Mutations in a nanobody designed against a DUF2750 domain-containing protein

The starting design is a 120-residue nanobody, modelled with all three of its CDR loops and part of its framework against a mostly helical surface of a DUF2750 domain-containing protein from Alteromonadaceae. Structures and outcomes alike come from computation, and none is measured in an assay. Residues are numbered sequentially along each chain, not by an antibody scheme.

Target sequence: MLDNDSIHTVTQMREKDAIWILKDDDGCVMLTTDEEDGVPVWSSQEQAVAWTSDDWSHCEPLSINVETWLKKWTVGLMQDQLVIMLNPSEFQEEGVVTSPEAFAEALTK

Starting design: QVQLQESGGGSVQAGGSLRLSCVASGSISDIYAMDWYRQAPGKQRELVAGIIGGFLTIYGDFVKGRFTISRDNAKNTVYLQMDSLKPEDTAVYYCAAVKPLSLFDYSEYWGHGTQVTVSS

Backbone model:
């Protein structure tokens, strides 16, 4: 279940019809925590670009529309047992961790 | 390979109902999404309804509660119950299935389509 700030972030993704990720030469950028691997996502290009400092400087932002996310990414993330990391920043390096299912449900609101 | 066969299309007057069926066969154990799309002449194909991962149903905005997607796993069949049909629902309705290969790569399978015609 998502908190109010996370619901706001997902609402922005719905309104813009865009979920931002980062991509490098090997594919989608993923983060590893002590507990799980996850895909960082942002509601704006600017926030995703802000993450591309230092070790991530060769990554590029990419937007995915909501329909494509629901139909293809949700299924793939579930199959690979990956989590979603909402809106990571220097102040919250892992963002808010949520499941692909909970993220998908929030996107359909 | 996945084969999809739609049935249940036809002609109906506005306000009527139709029930579409889509039977999947072949290599179906790893299908993660099954959907209904439609395409009217001169328009792009658009999502009508989908079942994702066995847990989430989604609908196109134009559905507005008039259509219901459901699944019978024992028969490998997905249904689209269409009620309160309008002339603008006239289209070829396609069943589609998605099998993920990797995070960025997918196999898509499509049925041949079934015509739905709604007359005023």
């Amino acid at each position: 279940m998502l908190d109010n700030d996370s619901i706001h972030t997902v609402t922005q993704m719905r309104e813009k019809d865009a979920i931002w990720i980062l991509k490098d030469d090997d594919g989608c950028v993923m983060l590893t925590t002590d507990e799980e691997d996850g895909v960082p996502v942002w509601s704006s290009q600017e926030q995703a670009v802000a993450w591309t400092s230092d070790d991530w400087s060769h990554c590029e932002p990419l937007s995915i529309n909501v329909e494509t996310w629901l139909k293809k990414w949700t299924v793939g993330l579930m199959q690979d047992q990956l989590v979603i990391m909402l809106n990571p920043s220097e102040f919250q390096e892992e963002g808010v961790v949520t499941s692909p299912e909970a993220f998908a449900e929030a996107l359909t609101k | 390979q996945v084969q999809l066969q739609e049935s249940g299309g036809g002609s109906v007057q506005a306000g009527g109902s139709l029930r579409l069926s889509c039977v999947a066969s072949g290599s179906i154990s790893d299908i993660y999404a099954m959907d209904w799309y439609r395409q009217a002449p001169g328009k792009q194909r658009e999502l009508v309804a989908g079942i994702i991962g066995g847990f989430l149903t989604i609908y196109g905005d134009f559905v507005k509660g008039r259509f219901t997607i459901s699944r019978d796993n024992a028969k490998n069949t997905v249904y689209l119950q269409m009620d309160s049909l309008k002339p603008e629902d006239t289209a070829v309705y396609y069943c589609a299935a998605v099998k993920p290969l990797s995070l960025f790569d997918y196999s898509e399978y499509w049925g041949h389509g079934t015509q739905v015609t709604v007359s005023s």

Target K71 forms a salt bridge with binder D35 and a hydrogen bond with binder Y37, while target K72 meets binder Y106 and E108. In CDR2, I52, F55 and L56 rest against target L70, M78, E101 and A104. Binder Y32 and P100 flank target V75, and binder L103 and F104 reach target C28, M30 and W73. Each candidate mutates the working design, the best so far, and is compared with it.

Candidate 1 carries L56Y, I58W and E108Y, and its predicted binding is impaired. In CDR2, L56 touches target A104 and I58 touches target K71, while E108 in CDR3 pairs with target K72. The variant cannot be placed reliably, so crowding by the new rings and loss of the salt bridge are only possible causes.

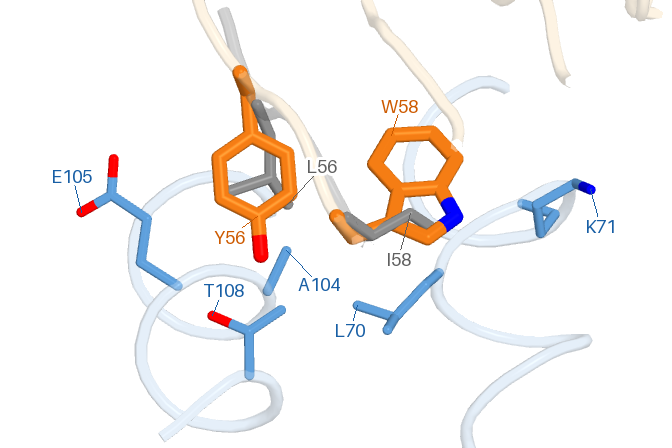
L56Y and I58W overlaid on the earlier pose, with old side chains gray, new ones orange and target L70, K71 and A104 blue. Here and below, any dashes link polar atoms that lie close in one sampled model; only those that persist from model to model count as bonds in the text.

In candidate 2, I52L, G53V, I58V and L103K together hinder modelled binding. They reshape CDR2 beside target L70, K71 and M78, and put a charge where CDR3 meets target M30. The pose is too uncertain to single out a cause.

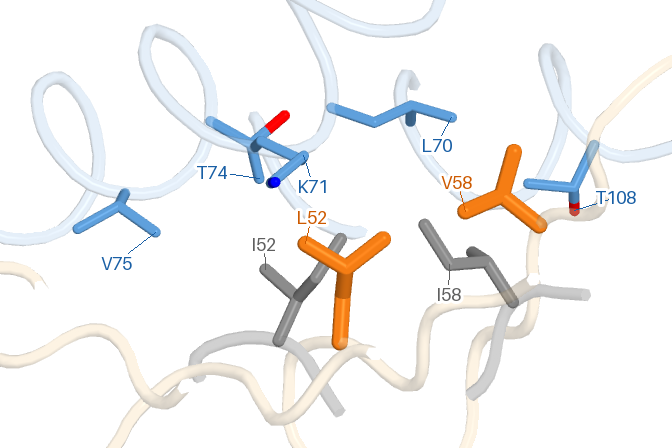
I52L and I58V with target L70, K71 and T74.

Candidate 3 combines D35E and Y106D, and the computed consequence is a loss of binding. E35 keeps the charge that pairs with target K71 but lengthens the side chain, while D106 removes a CDR3 ring lying against target K72. No dependable pose shows which matters.

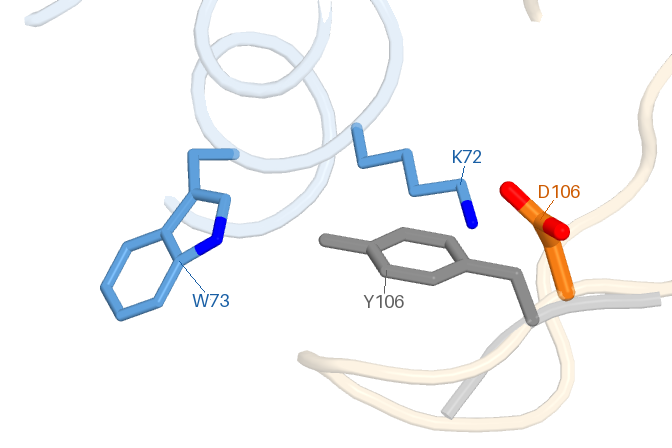
Y106D with target K72 and W73.

One would expect candidate 4, P100Y, to bind more tightly than the working design. The CDR3 proline touches only target V75, whereas tyrosine extends across target G76, Q79 and D80 and hydrogen-bonds to D80. Binder Y32 also gains a hydrogen bond to target Q79. A broad ring tipped with a hydroxyl appears to suit this partly polar stretch of helix. P100Y is carried forward.

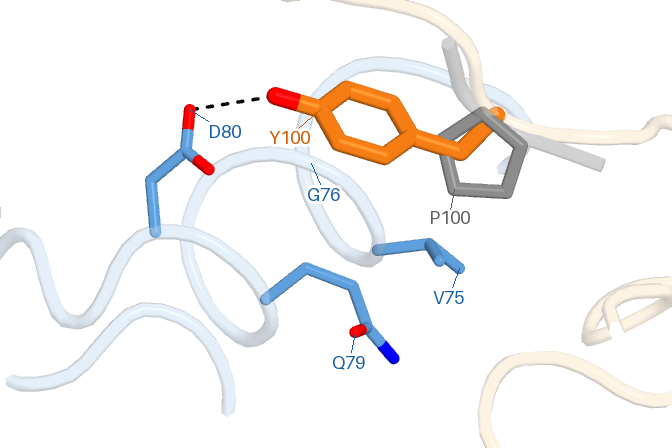
P100Y with target V75, G76, Q79 and D80.

Candidate 5 carries Y106D alone, and its predicted binding is impaired. The tyrosine lies along target K72 and hydrogen-bonds to its backbone. The variant has no reliable pose, but the result suggests that an opposite charge cannot replace a ring against this lysine's hydrocarbon stem.

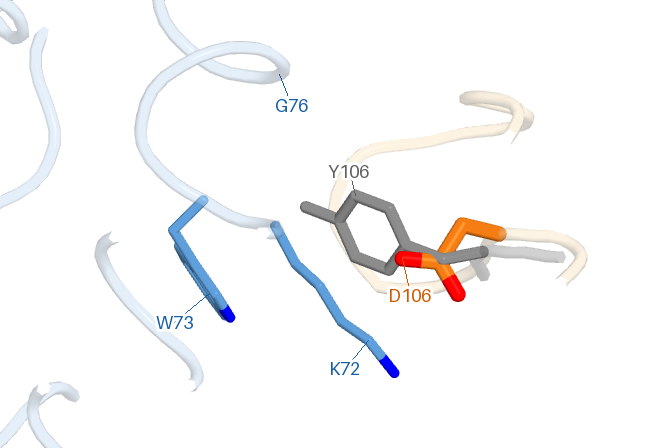
Y106D with target K72, W73 and G76.

In candidate 6, Y32K, L56V and L103H greatly hinder modelled binding. Y32 in CDR1 contacts target V75 and Q79, L56 spans target A104, E105 and T108, and L103 touches target W73, G76 and L77. All three loops change and the placement becomes uncertain, leaving the cause unresolved.

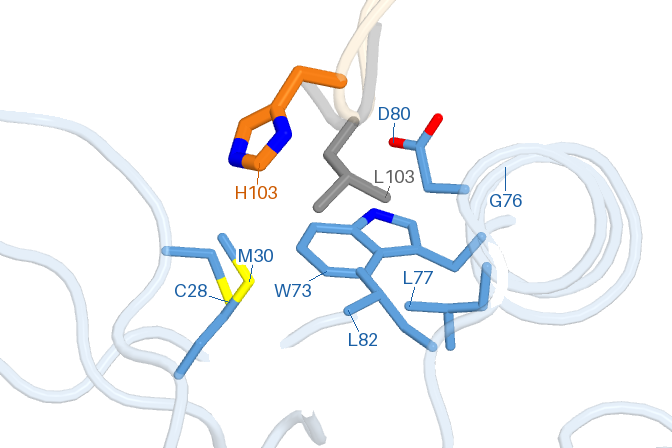
L103H overlaid on the earlier pose, with target W73, G76 and L77.

Candidate 7 pairs A33V with M34Y, and the computed consequence is a gain in binding. In CDR1, alanine only grazes target K71, whereas valine sits against both K71 and V75, plausibly filling a small gap. Position 34 has no consistent target contact before or after, though an indirect contribution is possible. Binder F55 gains target A104, and Y32 loses its hydrogen bond. Both mutations are kept.

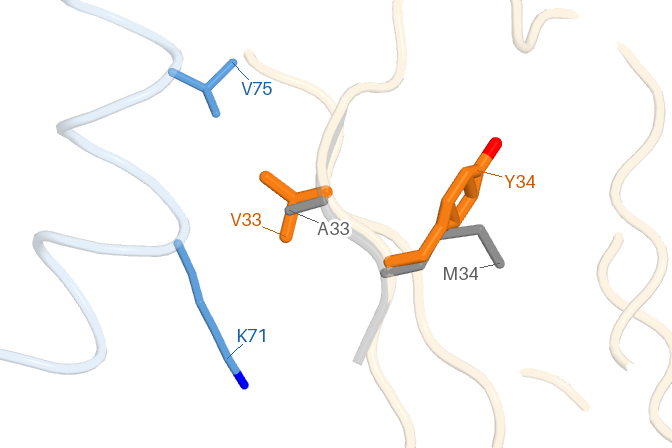
A33V and M34Y with target K71 and V75.

Candidate 8, with Y32F, V33R and L103R, would be expected to bind much more weakly. Long cationic side chains replace valine beside target K71 and leucine beside target W73 and L77. Crowding or repulsion by the lysine is plausible, but no trustworthy pose confirms either.

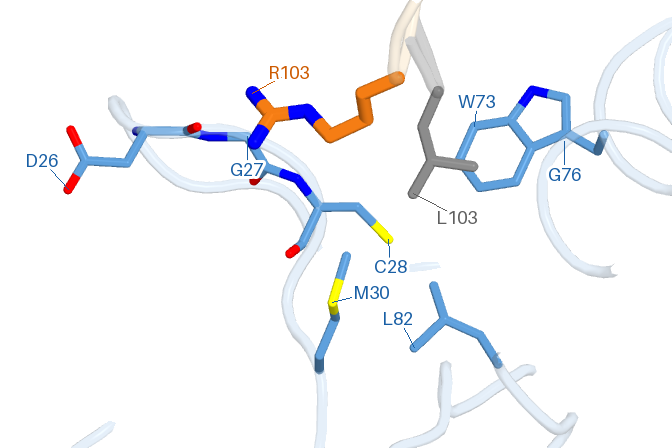
L103R overlaid on the earlier pose, with target M30, W73 and G76.

Candidate 9 carries Y32N, Y100R and Y106T, and its predicted binding is severely impaired. The replaced tyrosines cover the target from K72 to D80, and Y100 and Y106 also supply hydrogen bonds. Losing so much aromatic surface may explain why the model finds no convincing placement.

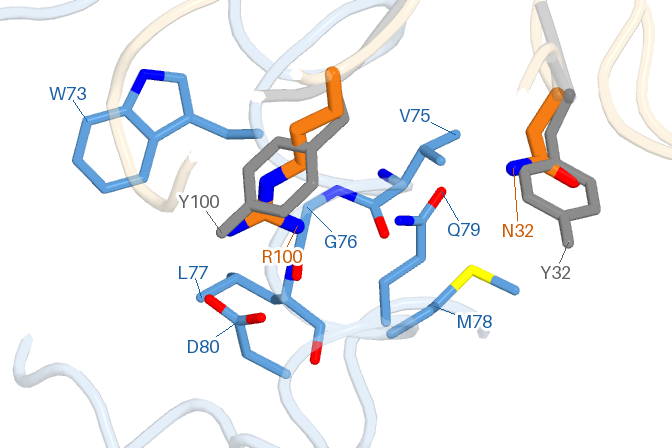
Y100R and Y32N overlaid on the earlier pose, with target V75, Q79 and D80.

In candidate 10, L103P hinders modelled binding. Leucine touches target W73 and L77, whereas proline lies against target D80, and the neighbouring binder residues Y100 and F104 both lose contacts. Proline restricts the backbone and lacks an amide hydrogen, so it may distort this part of CDR3.

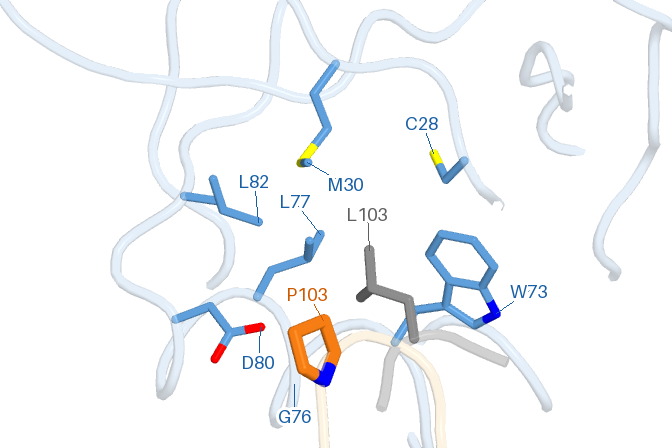
L103P with target W73, L77 and D80.

Candidate 11 brings V98L, Y106F and S107D to CDR3, and the computed consequence is a gain in binding. Leucine settles against target K71 and K72, which valine only brushes. F106 gives up the tyrosine's backbone hydrogen bonds but keeps target K72 and adds V75, while position 107 stays clear of the target. Binder Y32 regains its hydrogen bond to target Q79. Better nonpolar cover of the lysine stems is a likely reason, although no mutation is isolated. All three are kept.

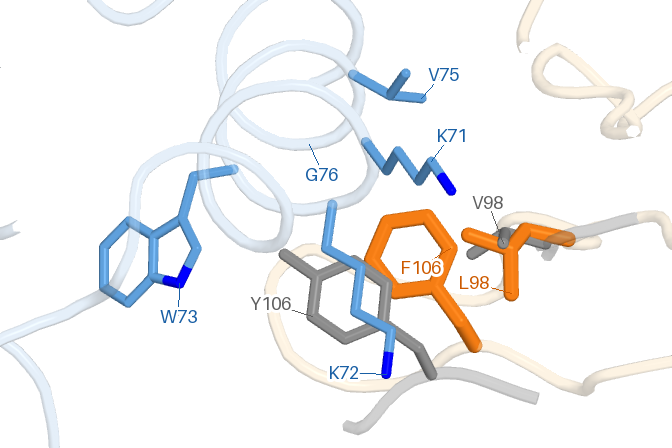
Y106F and V98L with target K71, K72 and V75.

Candidate 12, with I28T, G54D, S102G and L103D, would be expected to bind more tightly. Binder positions 28, 54 and 102 have no lasting target contact in either form. D103 gives up the leucine's contacts with target G76 and L77 and sits near the like charge of target D80, which should be unfavorable. However, binder F104 leaves target C28 and takes up G76, L77 and L82. This shift, perhaps eased by the flexible glycine, may outweigh the repulsion. All four are carried forward.

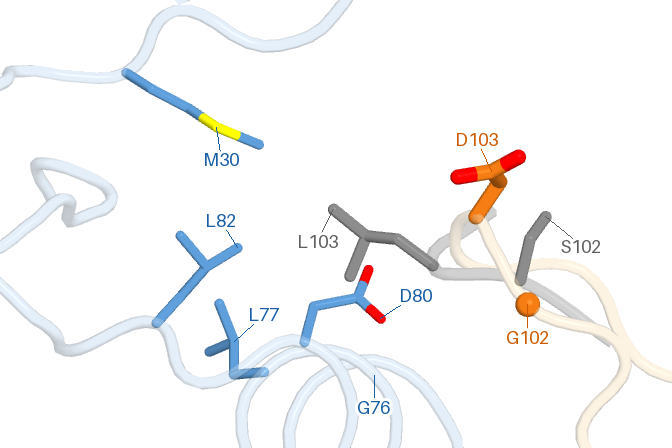
L103D and S102G with target G76, L77, D80 and L82.

Candidate 13 carries D35Q, F55L, L56Y and D103N, and its predicted binding is impaired. Q35 loses the salt bridge to target K71, and L55 retains only target M78 from the phenylalanine's broad patch. Y56 adds hydrogen bonds to target L70 and T74, and N103 trades repulsion for a backbone hydrogen bond to target D80. These gains apparently do not offset the losses.

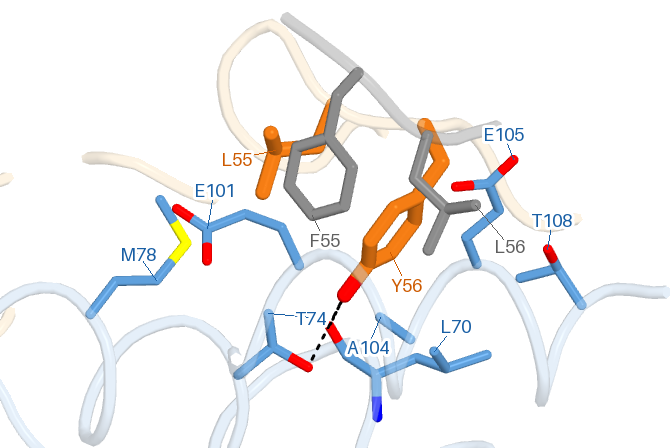
L56Y and F55L with target L70, T74, M78 and A104.

In candidate 14, I52M and F106Q greatly hinder modelled binding. Methionine adds target L70 and T74 to the isoleucine's contact with K71. Glutamine hydrogen-bonds to the backbone of target K72 but loses V75, and binder Y100 no longer bonds to target D80. Removal of the ring may contribute, though the contacts do not explain the size of the drop.

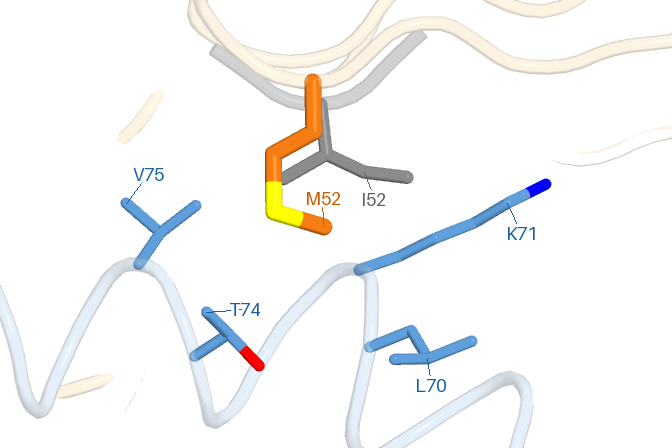
I52M with target L70, K71 and T74.

Candidate 15 combines V33L, L56V and F106L, and the computed consequence is a large loss of binding. L33 still touches target K71, but binder D35 and I52 lose their close fit against that lysine, suggesting crowding. The shorter V56 no longer reaches target T108, and L106 misses target V75. These conservative swaps appear to loosen several parts of the interface together.

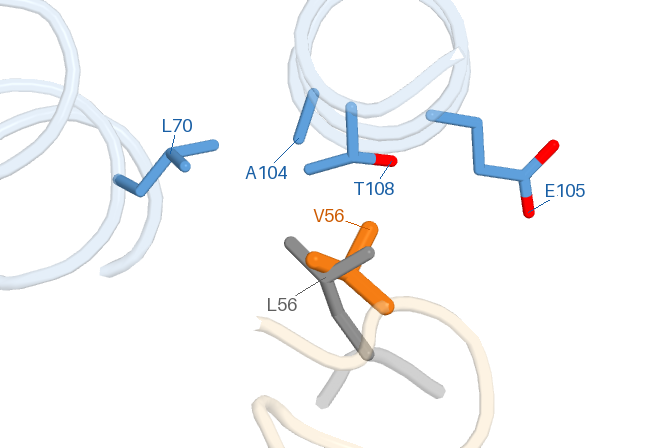
L56V with target A104, E105 and T108.

Candidate 16, with D35I, F55Q, Y100R and F104Y, would be expected to bind far more weakly. I35 touches target K71 without the salt bridge, and Q55 leaves the patch around target M78. R100 forms a salt bridge with target D80 and a hydrogen bond with Q79 but loses V75. Y104 also bonds to target D80 and loses L82. The new polar links seem a poor exchange for the nonpolar surface and the lysine pairing.

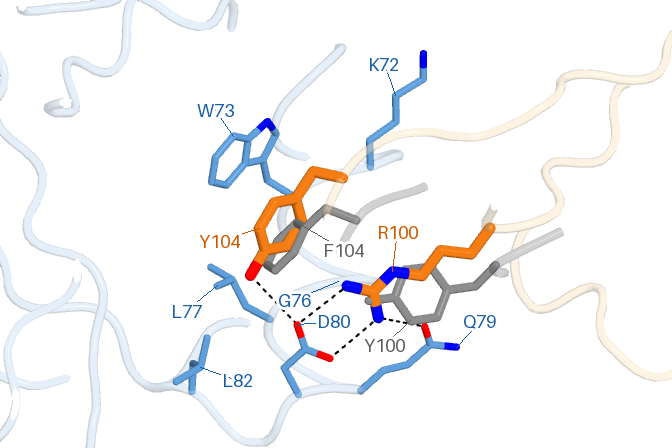
F104Y and Y100R with target L77, Q79, D80 and L82.

Candidate 17 carries F55K and Y100R, and its predicted binding is severely impaired. K55 makes no consistent contact, although phenylalanine there reaches target E101 and E105 as well as T74, M78 and A104. R100 again pairs with target D80 and loses V75. Complementary charge appears not to substitute for the rings, though their separate contributions are unknown.

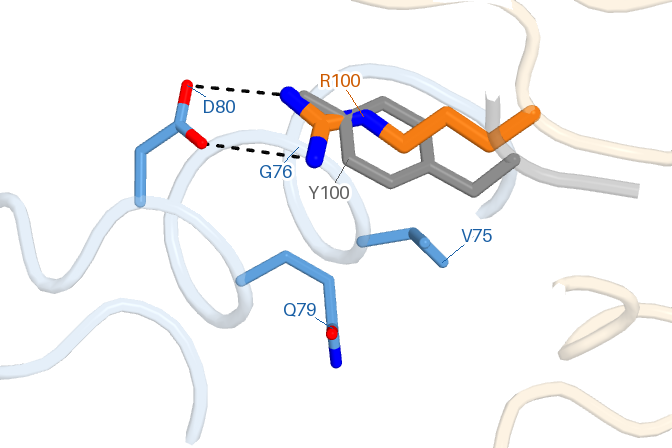
Y100R with target V75, Q79 and D80.

In candidate 18, Y32N, V33T, Y34M and D103M hinder modelled binding. N32 keeps target V75 but loses Q79, and the more polar T33 only skims target K71. M34 stays away from the target, and M103 removes the like charge near target D80 while adding little contact. Thinner CDR1 coverage is a plausible cause.

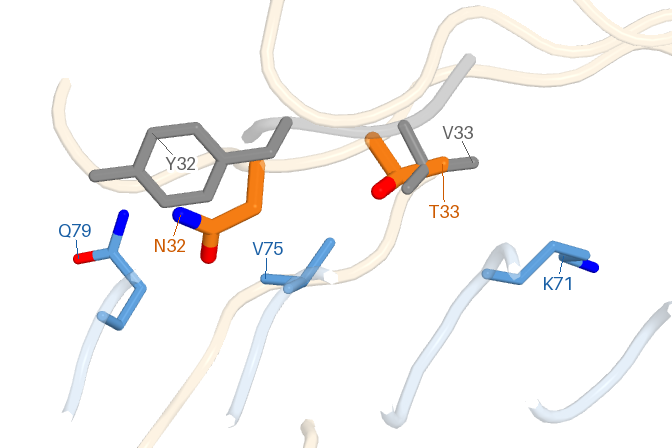
Y32N and V33T with target K71, V75 and Q79.

Candidate 19 pairs Y32F with I52T, and the computed consequence is a loss of binding. F32 retains target V75 and Q79 but, lacking a hydroxyl, loses the hydrogen bond to Q79. The smaller T52 makes only glancing contact with target K71, and binder F55 loses target A104. Either mutation could be responsible.

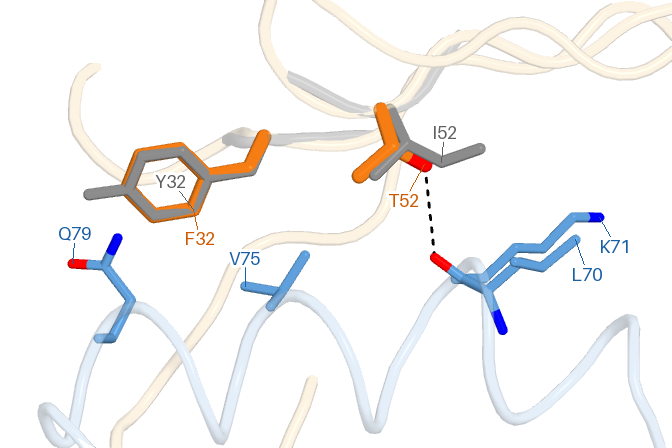
Y32F and I52T with target K71, V75 and Q79.

The best design is candidate 12, which has a confidently modelled interface and is predicted to bind far better than the start. It carries I28T, A33V, M34Y, G54D, V98L, P100Y, S102G, L103D, Y106F and S107D.

Final design: QVQLQESGGGSVQAGGSLRLSCVASGSTSDIYVYDWYRQAPGKQRELVAGIIGDFLTIYGDFVKGRFTISRDNAKNTVYLQMDSLKPEDTAVYYCAALKYLGDFDFDEYWGHGTQVTVSS

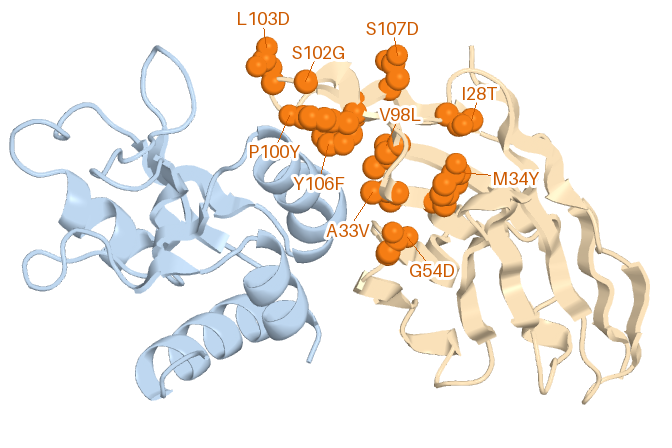
The whole final complex, with the target pale blue, the binder pale orange and side chains that differ from the start as orange spheres.

The predictions favor a binder that covers the target helix from K71 to D80 with rings and aliphatic side chains, secured by a few polar links. Target K71 is best served by binder D35 and Y37 for its charged tip, with V33 and I52 against its stem, and target K72 by L98 and F106. Tyrosines at binder positions 32 and 100 cover target V75 and hydrogen-bond to Q79 and D80. Phenylalanine suits position 104, against target W73, L77 and L82, and position 55, against target T74, M78 and A104, with leucine at 56 reaching target T108.

The predictions disfavor replacing these rings with charged or small polar residues, even where an opposite charge lies nearby. They also disfavor losing the D35 salt bridge, enlarging position 33 beyond valine and placing proline at 103, where aspartate is tolerated. Only P100Y, Y106D and L103P are tested alone, so the other preferences are inferred from mutations made together.